A Minibinder for the Proteasome Lid Subunit RPN8/RPN11

The target was a protein from Bacillales annotated as proteasome lid subunit RPN8/RPN11, and the sequence used may represent a single domain. Its binding site consisted mostly of loops, together with the end of one helix. The binder was a helical miniprotein of 79 residues. All structures and outcomes described here were computed, and none was tested by experiment.

Target sequence: MVFRIRESTYKAMIKHCLGQRPYEACGLLSGKNGQTDTLWEMKNILCSPTSFAMDEVQLRQTFKKMEKSGGRLTGIYHSHPTGPPRPSSTDIANATYPEAVYLIVSLAQTTPSVGCYRILGKSQVIPLSLNILSG

Starting binder sequence: QKKLTPHQKKFHAALKKFIKENMNEKDLSDDEKAAAKILESEEGFIKLRENYKKLSEKQKAAIMKAIAEFRKAKDEAAQ

The predicted pose of the binder on its target:
Amino acid sequence: MVFRIRESTYKAMIKHCLGQRPYEACGLLSGKNGQTDTLWEMKNILCSPTSFAMDEVQLRQTFKKMEKSGGRLTGIYHSHPTGPPRPSSTDIANATYPEAVYLIVSLAQTTPSVGCYRILGKSQVIPLSLNILSG
Amino acid sequence: QKKLTPHQKKFHAALKKFIKENMNEKDLSDDEKAAAKILESEEGFIKLRENYKKLSEKQKAAIMKAIAEFRKAKDEAAQ
Repeated sequence: MVFRIRESTYKAMIKHCLGQRPYEACGLLSGKNGQTDTLWEMKNILCSPTSFAMDEVQLRQTFKKMEKSGGRLTGIYHSHPTGPPRPSSTDIANATYPEAVYLIVSLAQTTPSVGCYRILGKSQVIPLSLNILSG
Repeated sequence: QKKLTPHQKKFHAALKKFIKENMNEKDLSDDEKAAAKILESEEGFIKLRENYKKLSEKQKAAIMKAIAEFRKAKDEAAQ
């Protein structure tokens, strides 16, 4: 199982996550034809270095824009400014989109690292490979 | 000027308690003392991202170290 993302979208995600330090950053990813090509930055309404929540109004508006563009949701990302690139127990409990890939962007090391997962429930966290495509 | 939301107030209160209990002022560098002041202050916490950008690299490291230790302690308590 592989999550495919354009390099420009990947770099924009990393830039957003770095720019929100020390807070957790979050956002949505969308794409067409089996690859992720669009980043939707979301406000972390908790303004917290260790947790995130998205604004429901912004989320609804973003899904409308995504549909209008012809894309569909492929991923949901958030950052761990100090933690590993793996979902916490809270991340697993709060995951509500089983069809999306969850990207955990760890900034704990000098070089950011990203883990990709499908989260189907408490006992079913499935890691995916990440493939960064040119473009 | 903004006020903390209820969620932010809970997080901030827990962070302040952690800093007071686990960061002995006698052992702190000047950069670590500055980081503690920012994190303990309501105004500093509200403007945390803006203040963080303006800090020296040593001060940024001190902020991130304090947050990492708080996160670890919080995770251990939840187990």

Three stretches of the target formed the site: Gln20 to Tyr23, Leu46 to Thr50, and Pro81 with Thr82. The binder's first helix lay along the second stretch, with Phe11 against the target's Pro49 and Thr50. Its third and fourth helices met the first stretch, and its fifth reached all three. Each variant was made from the current lead, initially the starting design, and compared with it.

Leu48Phe, in the binder's fourth helix, gave a poorer predicted binder. The leucine had rested against the target's Pro22 and Tyr23, whereas the variant could not be placed reliably on the target. A rigid aromatic ring may have been too bulky for the space beside these residues.

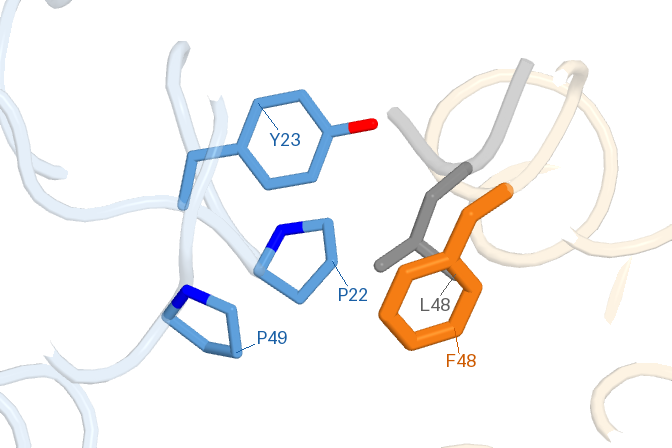
Leu48Phe beside the target's Pro22, Tyr23 and Pro49, with the old side chain in gray, the new one in orange and target residues in blue. Each close-up shows one of several predicted models, with close polar atoms joined by dashes; the text goes by what most predictions agree on, which may be fewer bonds.

Arg71Ser, in the fifth helix, had an essentially neutral predicted effect and was not kept. The arginine had lain against the target's Thr50 and hydrogen-bonded to both the backbone and side chain of Thr82. Serine only grazed Thr50, which suggested that those bonds contributed little.

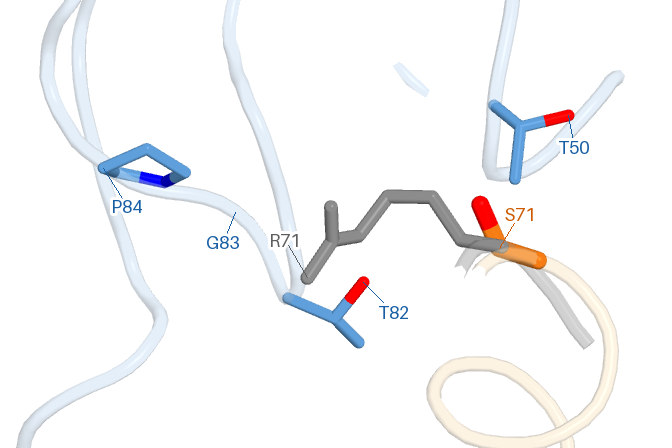
Arg71Ser near the target's Thr50, Thr82, Gly83 and Pro84.

The predicted effect of Tyr52Asp, in the fourth helix, was strongly negative. Tyrosine had covered the target's Arg21 and Pro22 and formed a hydrogen bond to Arg21. With aspartate, no dependable model of the complex emerged. A carboxylate might seem a natural partner for arginine, but it apparently could not replace the reach and broad face of the ring.

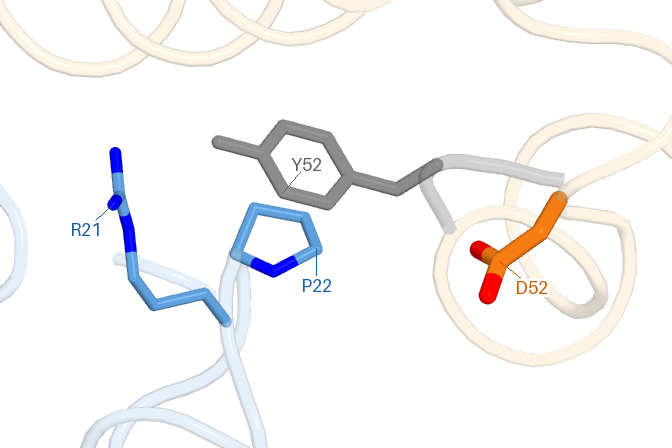
Tyr52Asp, overlaid on the earlier design's pose, with the target's Arg21 and Pro22.

Met64Gln, in the fifth helix, produced a much poorer predicted binder. Methionine had touched the target's Pro22 and Pro81, and the variant's position on the target was uncertain. Glutamine is similar in length, so the likely difficulty was its polar amide, which proline rings offer little to hydrogen-bond with.

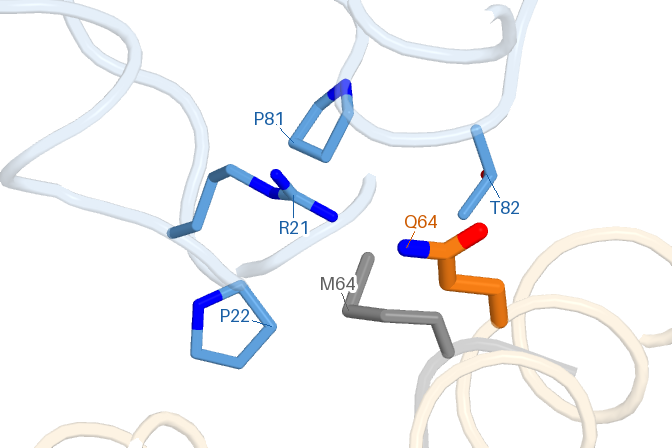
Met64Gln among the target's Arg21, Pro22, Pro81 and Thr82.

One turn along that helix, Ile67Met had a negative predicted effect. Isoleucine had sat against the target's Pro49 and Thr82, but no clear binding arrangement was found with methionine. Both are nonpolar, so the compact, branched shape of isoleucine probably mattered.

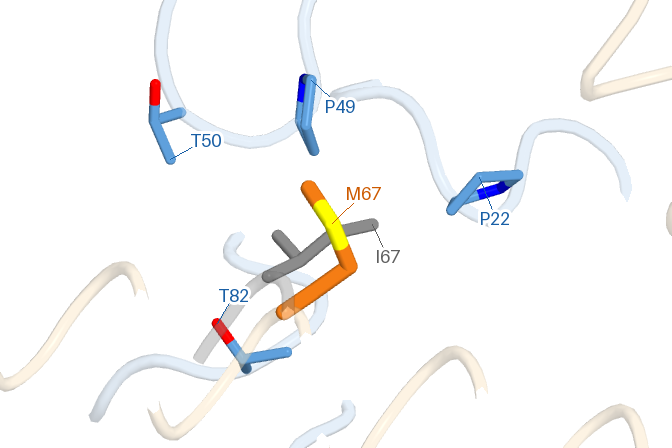
Ile67Met with the target's Pro22, Pro49, Thr50 and Thr82.

Ile67Tyr made the design a far poorer predicted binder. Again the isoleucine's contacts with the target's Pro49 and Thr82 gave way to an unreliable model, consistent with a space too confined for a large ring.

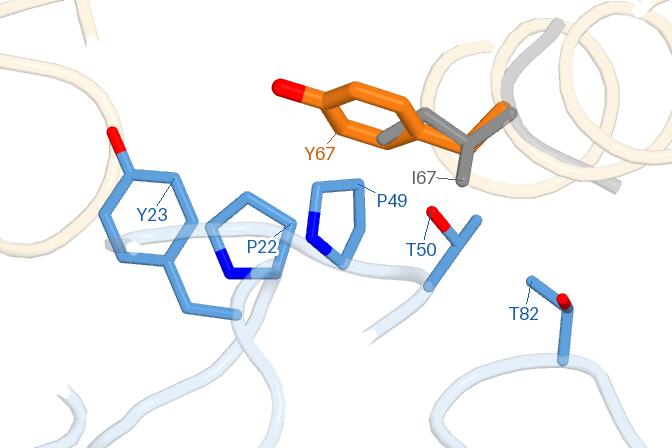
Ile67Tyr with the target's Pro22, Tyr23, Pro49, Thr50 and Thr82.

With Phe45Tyr, in the third helix, the predicted effect was negligible. The residue kept its backbone hydrogen bond to the target's Tyr23 and gained one to the backbone of Cys47, while the binder's Gln8 bonded to the backbone of the target's Ile45. New hydrogen bonds may do little more than replace those made with water, and the mutation was not retained.

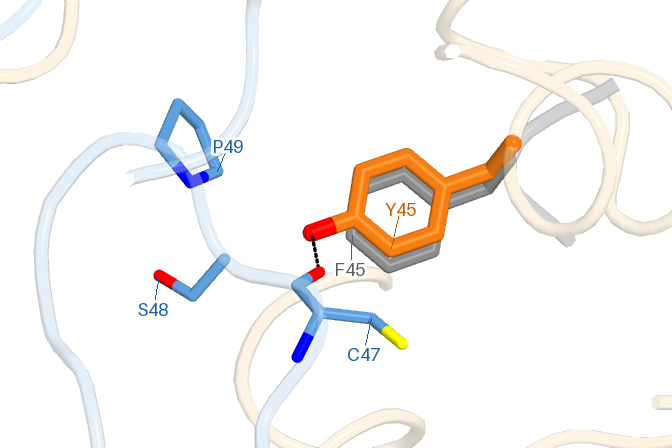
Phe45Tyr next to the target's Cys47, Ser48 and Pro49.

The Arg71Lys variant was neither a better nor a poorer predicted binder, and the starting design remained the current lead. Lysine preserved the contact with the target's Thr50 but lost the hydrogen bonds to Thr82. As with serine, those bonds appeared dispensable.

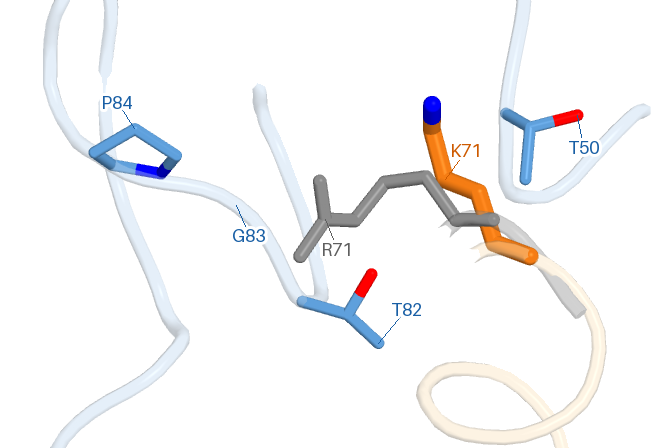
Arg71Lys near the target's Thr50, Thr82, Gly83 and Pro84.

His7Tyr, in the first helix, had a strongly positive predicted effect. Histidine had contacted only the target's Leu46. Tyrosine kept that contact, extended onto Ser48, and formed hydrogen bonds with Ser48 and Ser51. The longer side chain seemed well matched to this loop, offering a ring to the leucine and a hydroxyl to the serines. This variant became the current lead.

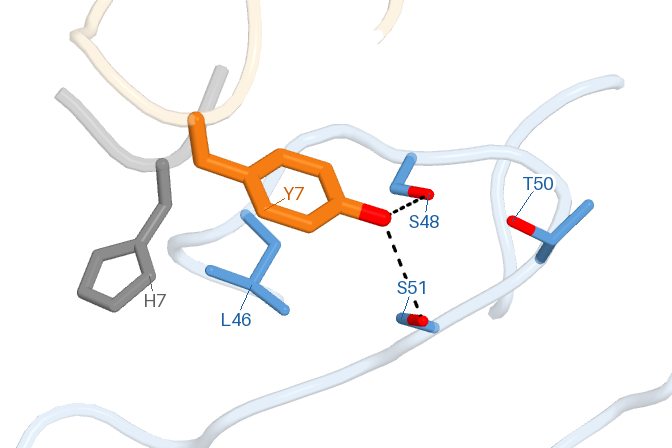
His7Tyr beside the target's Leu46, Ser48, Thr50 and Ser51.

Arg49Lys, in the fourth helix, left predicted binding about the same and was set aside. Like arginine, lysine hydrogen-bonded to the target's Gln20 and lay against Gln20 and Tyr23. Either long, flexible chain with a donor at its tip could apparently do the job.

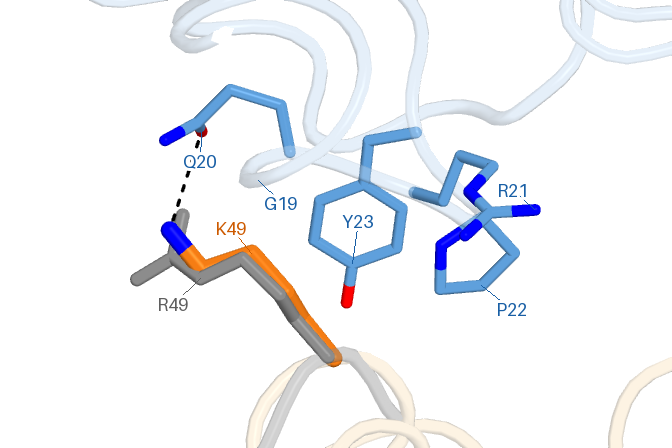
Arg49Lys alongside the target's Gly19 through Tyr23.

For Arg49Tyr, the predicted effect was large and negative. Where arginine had engaged the target's Gln20 and Tyr23, the variant yielded no trustworthy arrangement. Tyrosine can also donate a hydrogen bond, but its stiff ring presumably could not follow the path taken by arginine or lysine.

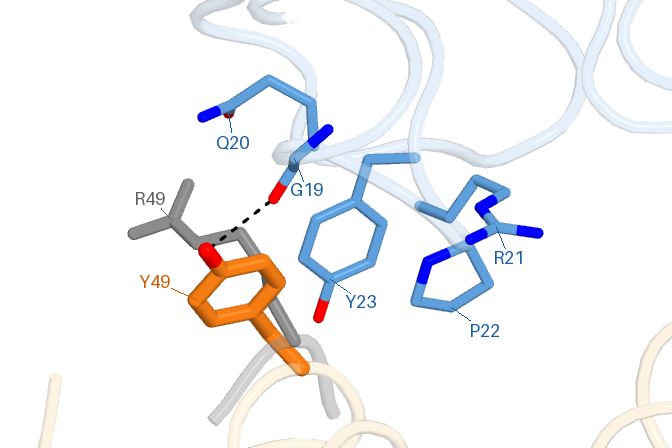
Arg49Tyr alongside the target's Gly19 through Tyr23.

Ile63Leu, in the fifth helix, gave a much better predicted binder. Isoleucine had made no consistent contact with the target, whereas leucine reached Pro22. Moving the branch one carbon farther from the backbone probably improved the nonpolar cover over that proline, and leucine's greater preference for helices may also have helped. The current lead now carried Tyr7 and Leu63.

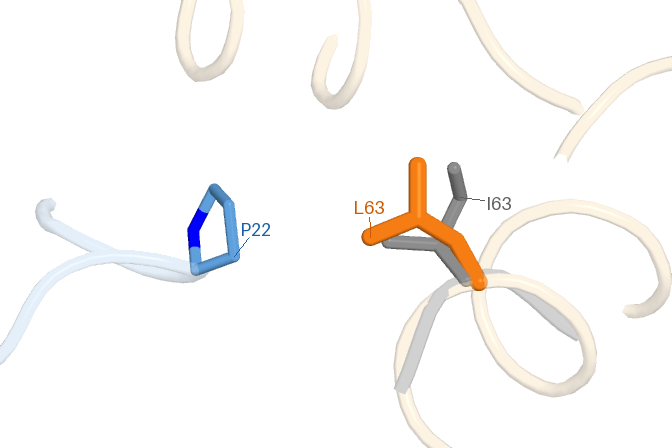
Ile63Leu and the target's Pro22.

Tyr7Leu had a strongly negative predicted effect. Leucine just brushed the target's Leu46, losing the tyrosine's contact with Ser48 and its hydrogen bonds to Ser48 and Ser51. A new bond from the binder's Gln8 to the backbone of the target's Leu46 did not compensate. Nonpolar character alone seemed insufficient here.

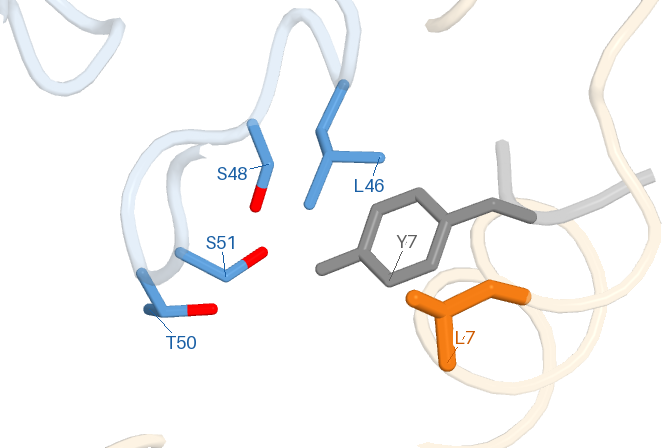
Tyr7Leu beside the target's Leu46, Ser48, Thr50 and Ser51.

The Tyr7Ser variant was also a far poorer predicted binder. Serine retained a hydroxyl but held none of the tyrosine's contacts with the target's Leu46, Ser48 and Ser51. Taken with histidine and leucine, this suggested that the position needed both a ring and a polar group carried well away from the helix.

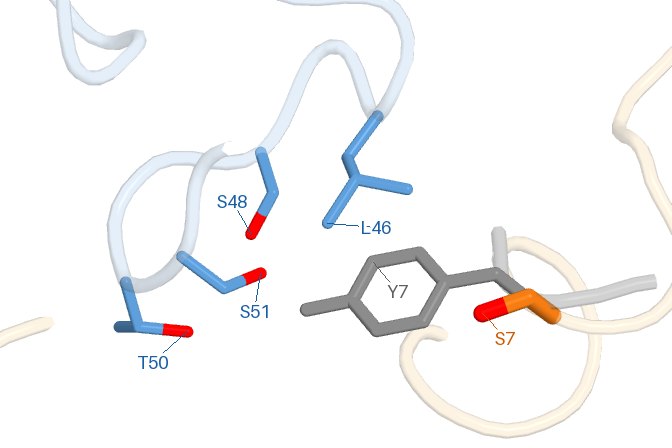
Tyr7Ser beside the target's Leu46, Ser48, Thr50 and Ser51.

The predicted effect of Ile67Phe was sharply negative. The ring kept contact with the target's Pro49 but exchanged Thr82 for Pro22. The binder's Leu63 lost Pro22, its Met64 picked up Thr82, and its Arg49 moved its hydrogen bond from the target's Gln20 to the backbone of Gly19. The larger side chain appeared to displace its neighbors, in keeping with the poor predicted fit of methionine and tyrosine.

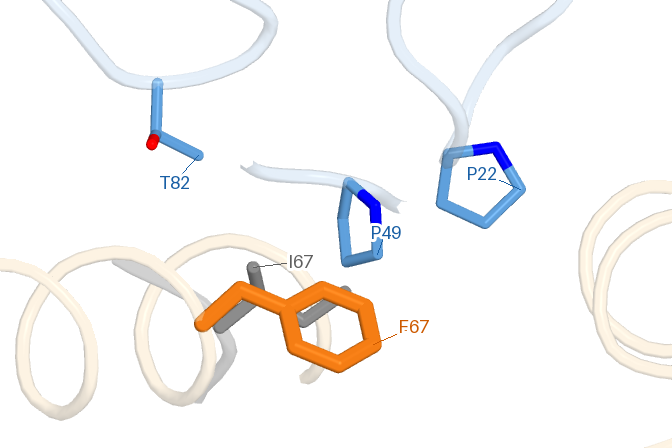
Ile67Phe with the target's Pro22, Pro49 and Thr82.

Leu48Phe and Leu63Met together gave a much poorer predicted binder. Phe48 held the leucine's contacts with the target's Pro22 and Tyr23 and added Pro49, and the binder's Met64 gained Thr82. Met63, however, no longer reached Pro22. Crowding around that proline was a plausible cause. Leu48Phe had been unfavorable alone in the starting design, but the share of each mutation here could not be separated.

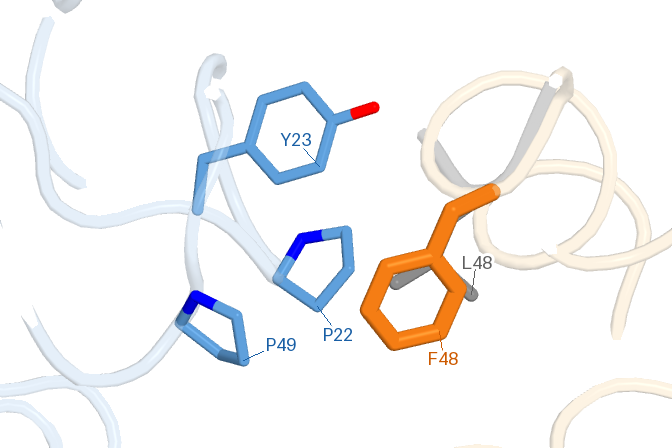
Leu48Phe in the double variant, beside the target's Pro22, Tyr23 and Pro49.

Tyr52His had a markedly negative predicted effect. Histidine still lay against the target's Arg21 and Pro22 but lacked the hydrogen bond to Arg21. Elsewhere, the binder's Leu63 left Pro22 and its Arg71 lost its bonds to the target's Thr82. These wider changes suggested that the smaller, more polar ring seated the binder less well.

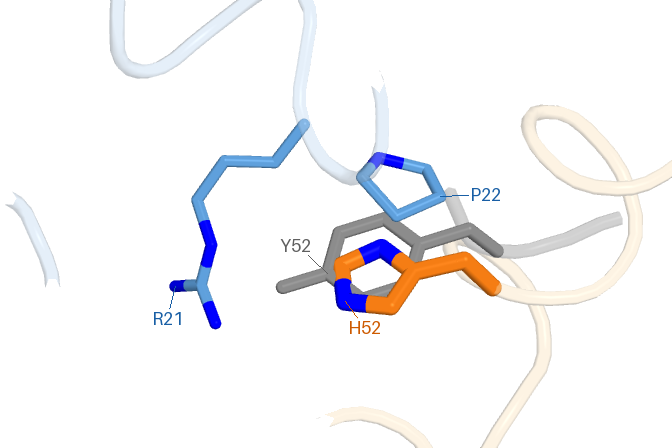
Tyr52His against the target's Arg21 and Pro22.

Combining Ile46Met, in the third helix, with Met64Leu yielded a better predicted binder. The binder's residue 46 only skimmed the target's Tyr23 before and after. Leu64 stayed on Pro22 and traded Pro81 for Thr82, while the binder's Tyr7 lost its hydrogen bond to the target's Ser51. Leucine kept the nonpolar character that glutamine had lacked, but the contacts did not clearly explain the gain, and neither mutation could be credited alone. Both entered the current lead.

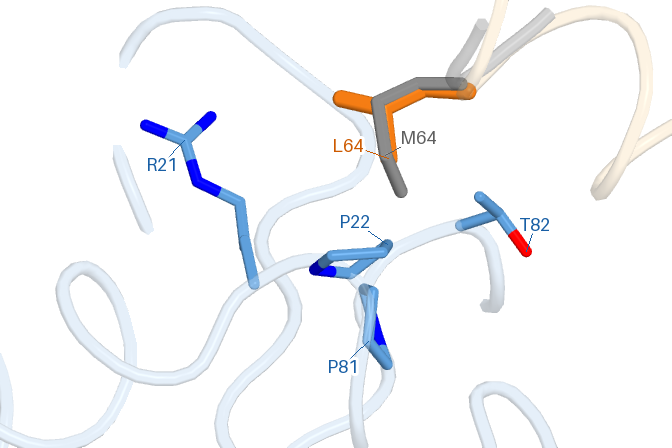
Met64Leu in the double variant, among the target's Arg21, Pro22, Pro81 and Thr82.

For Arg49Pro with Tyr52Phe, the predicted effect was strongly negative. Proline kept only the contact with the target's Tyr23, losing Pro22 and all interaction with Gln20. Phe52 covered Arg21 and Pro22 much as tyrosine had, and by this stage the tyrosine itself no longer hydrogen-bonded to Arg21. The binder's Phe45 and Met46 gained backbone bonds to Tyr23, but its Tyr7 lost the bond to the target's Ser48, its Ile67 left Thr82, and its Lys60 came near the like-charged Arg21. Proline may have distorted the fourth helix, although neither mutation was tested separately.

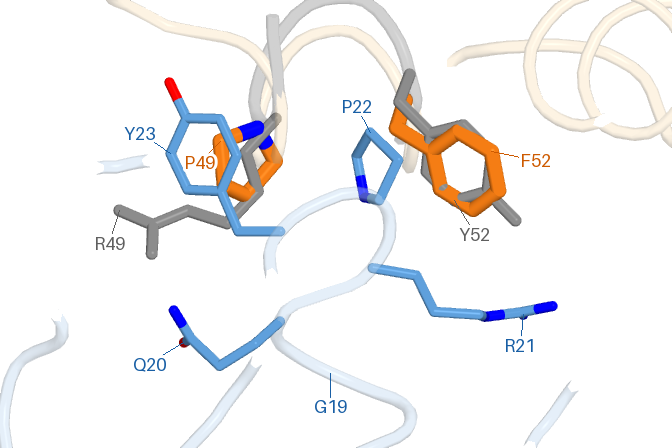
Arg49Pro and Tyr52Phe alongside the target's Gly19 through Tyr23.

The best design overall carried His7Tyr, Ile46Met, Ile63Leu and Met64Leu. It was a far better predicted binder than the starting design, and its interface was modelled with confidence.

Final binder sequence: QKKLTPYQKKFHAALKKFIKENMNEKDLSDDEKAAAKILESEEGFMKLRENYKKLSEKQKAALLKAIAEFRKAKDEAAQ

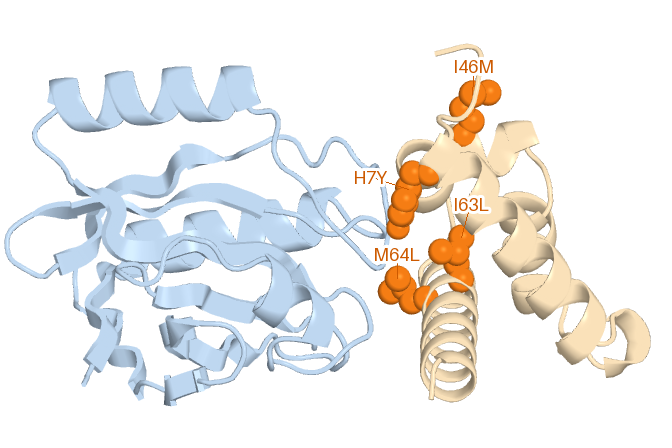
The final complex, with the target in pale blue, the binder in pale orange and the side chains that differ from the start as orange spheres.

The predictions favored a close-fitting nonpolar surface around the target's Pro22 and Pro49. The binder's Leu48, Leu63 and Leu64 gathered on Pro22, while its Ile67 lay against Pro49 and Thr82. The binder's Phe11 and Ala68 also contributed contacts but were never varied. Medium-sized aliphatic side chains suited this region, and shape mattered, with leucine preferred at position 63 and isoleucine at 67. The changes to avoid were aromatic rings at 48 or 67, methionine at 67 and a polar amide at 64.

Around this center, the predictions favored tyrosine at binder position 7, spanning the target's Leu46 and Ser48, and tyrosine at 52, covering Arg21 and Pro22. Every smaller replacement tried singly at either position was unfavorable. Binder position 49 called for a long, flexible donor, arginine or lysine, to reach the target's Gln20, with tyrosine disfavored and proline suspect. Position 71 was tolerant, and added hydrogen bonding at 45 brought no predicted benefit. Polar contacts appeared most useful when the side chain that made them also fitted closely against the target.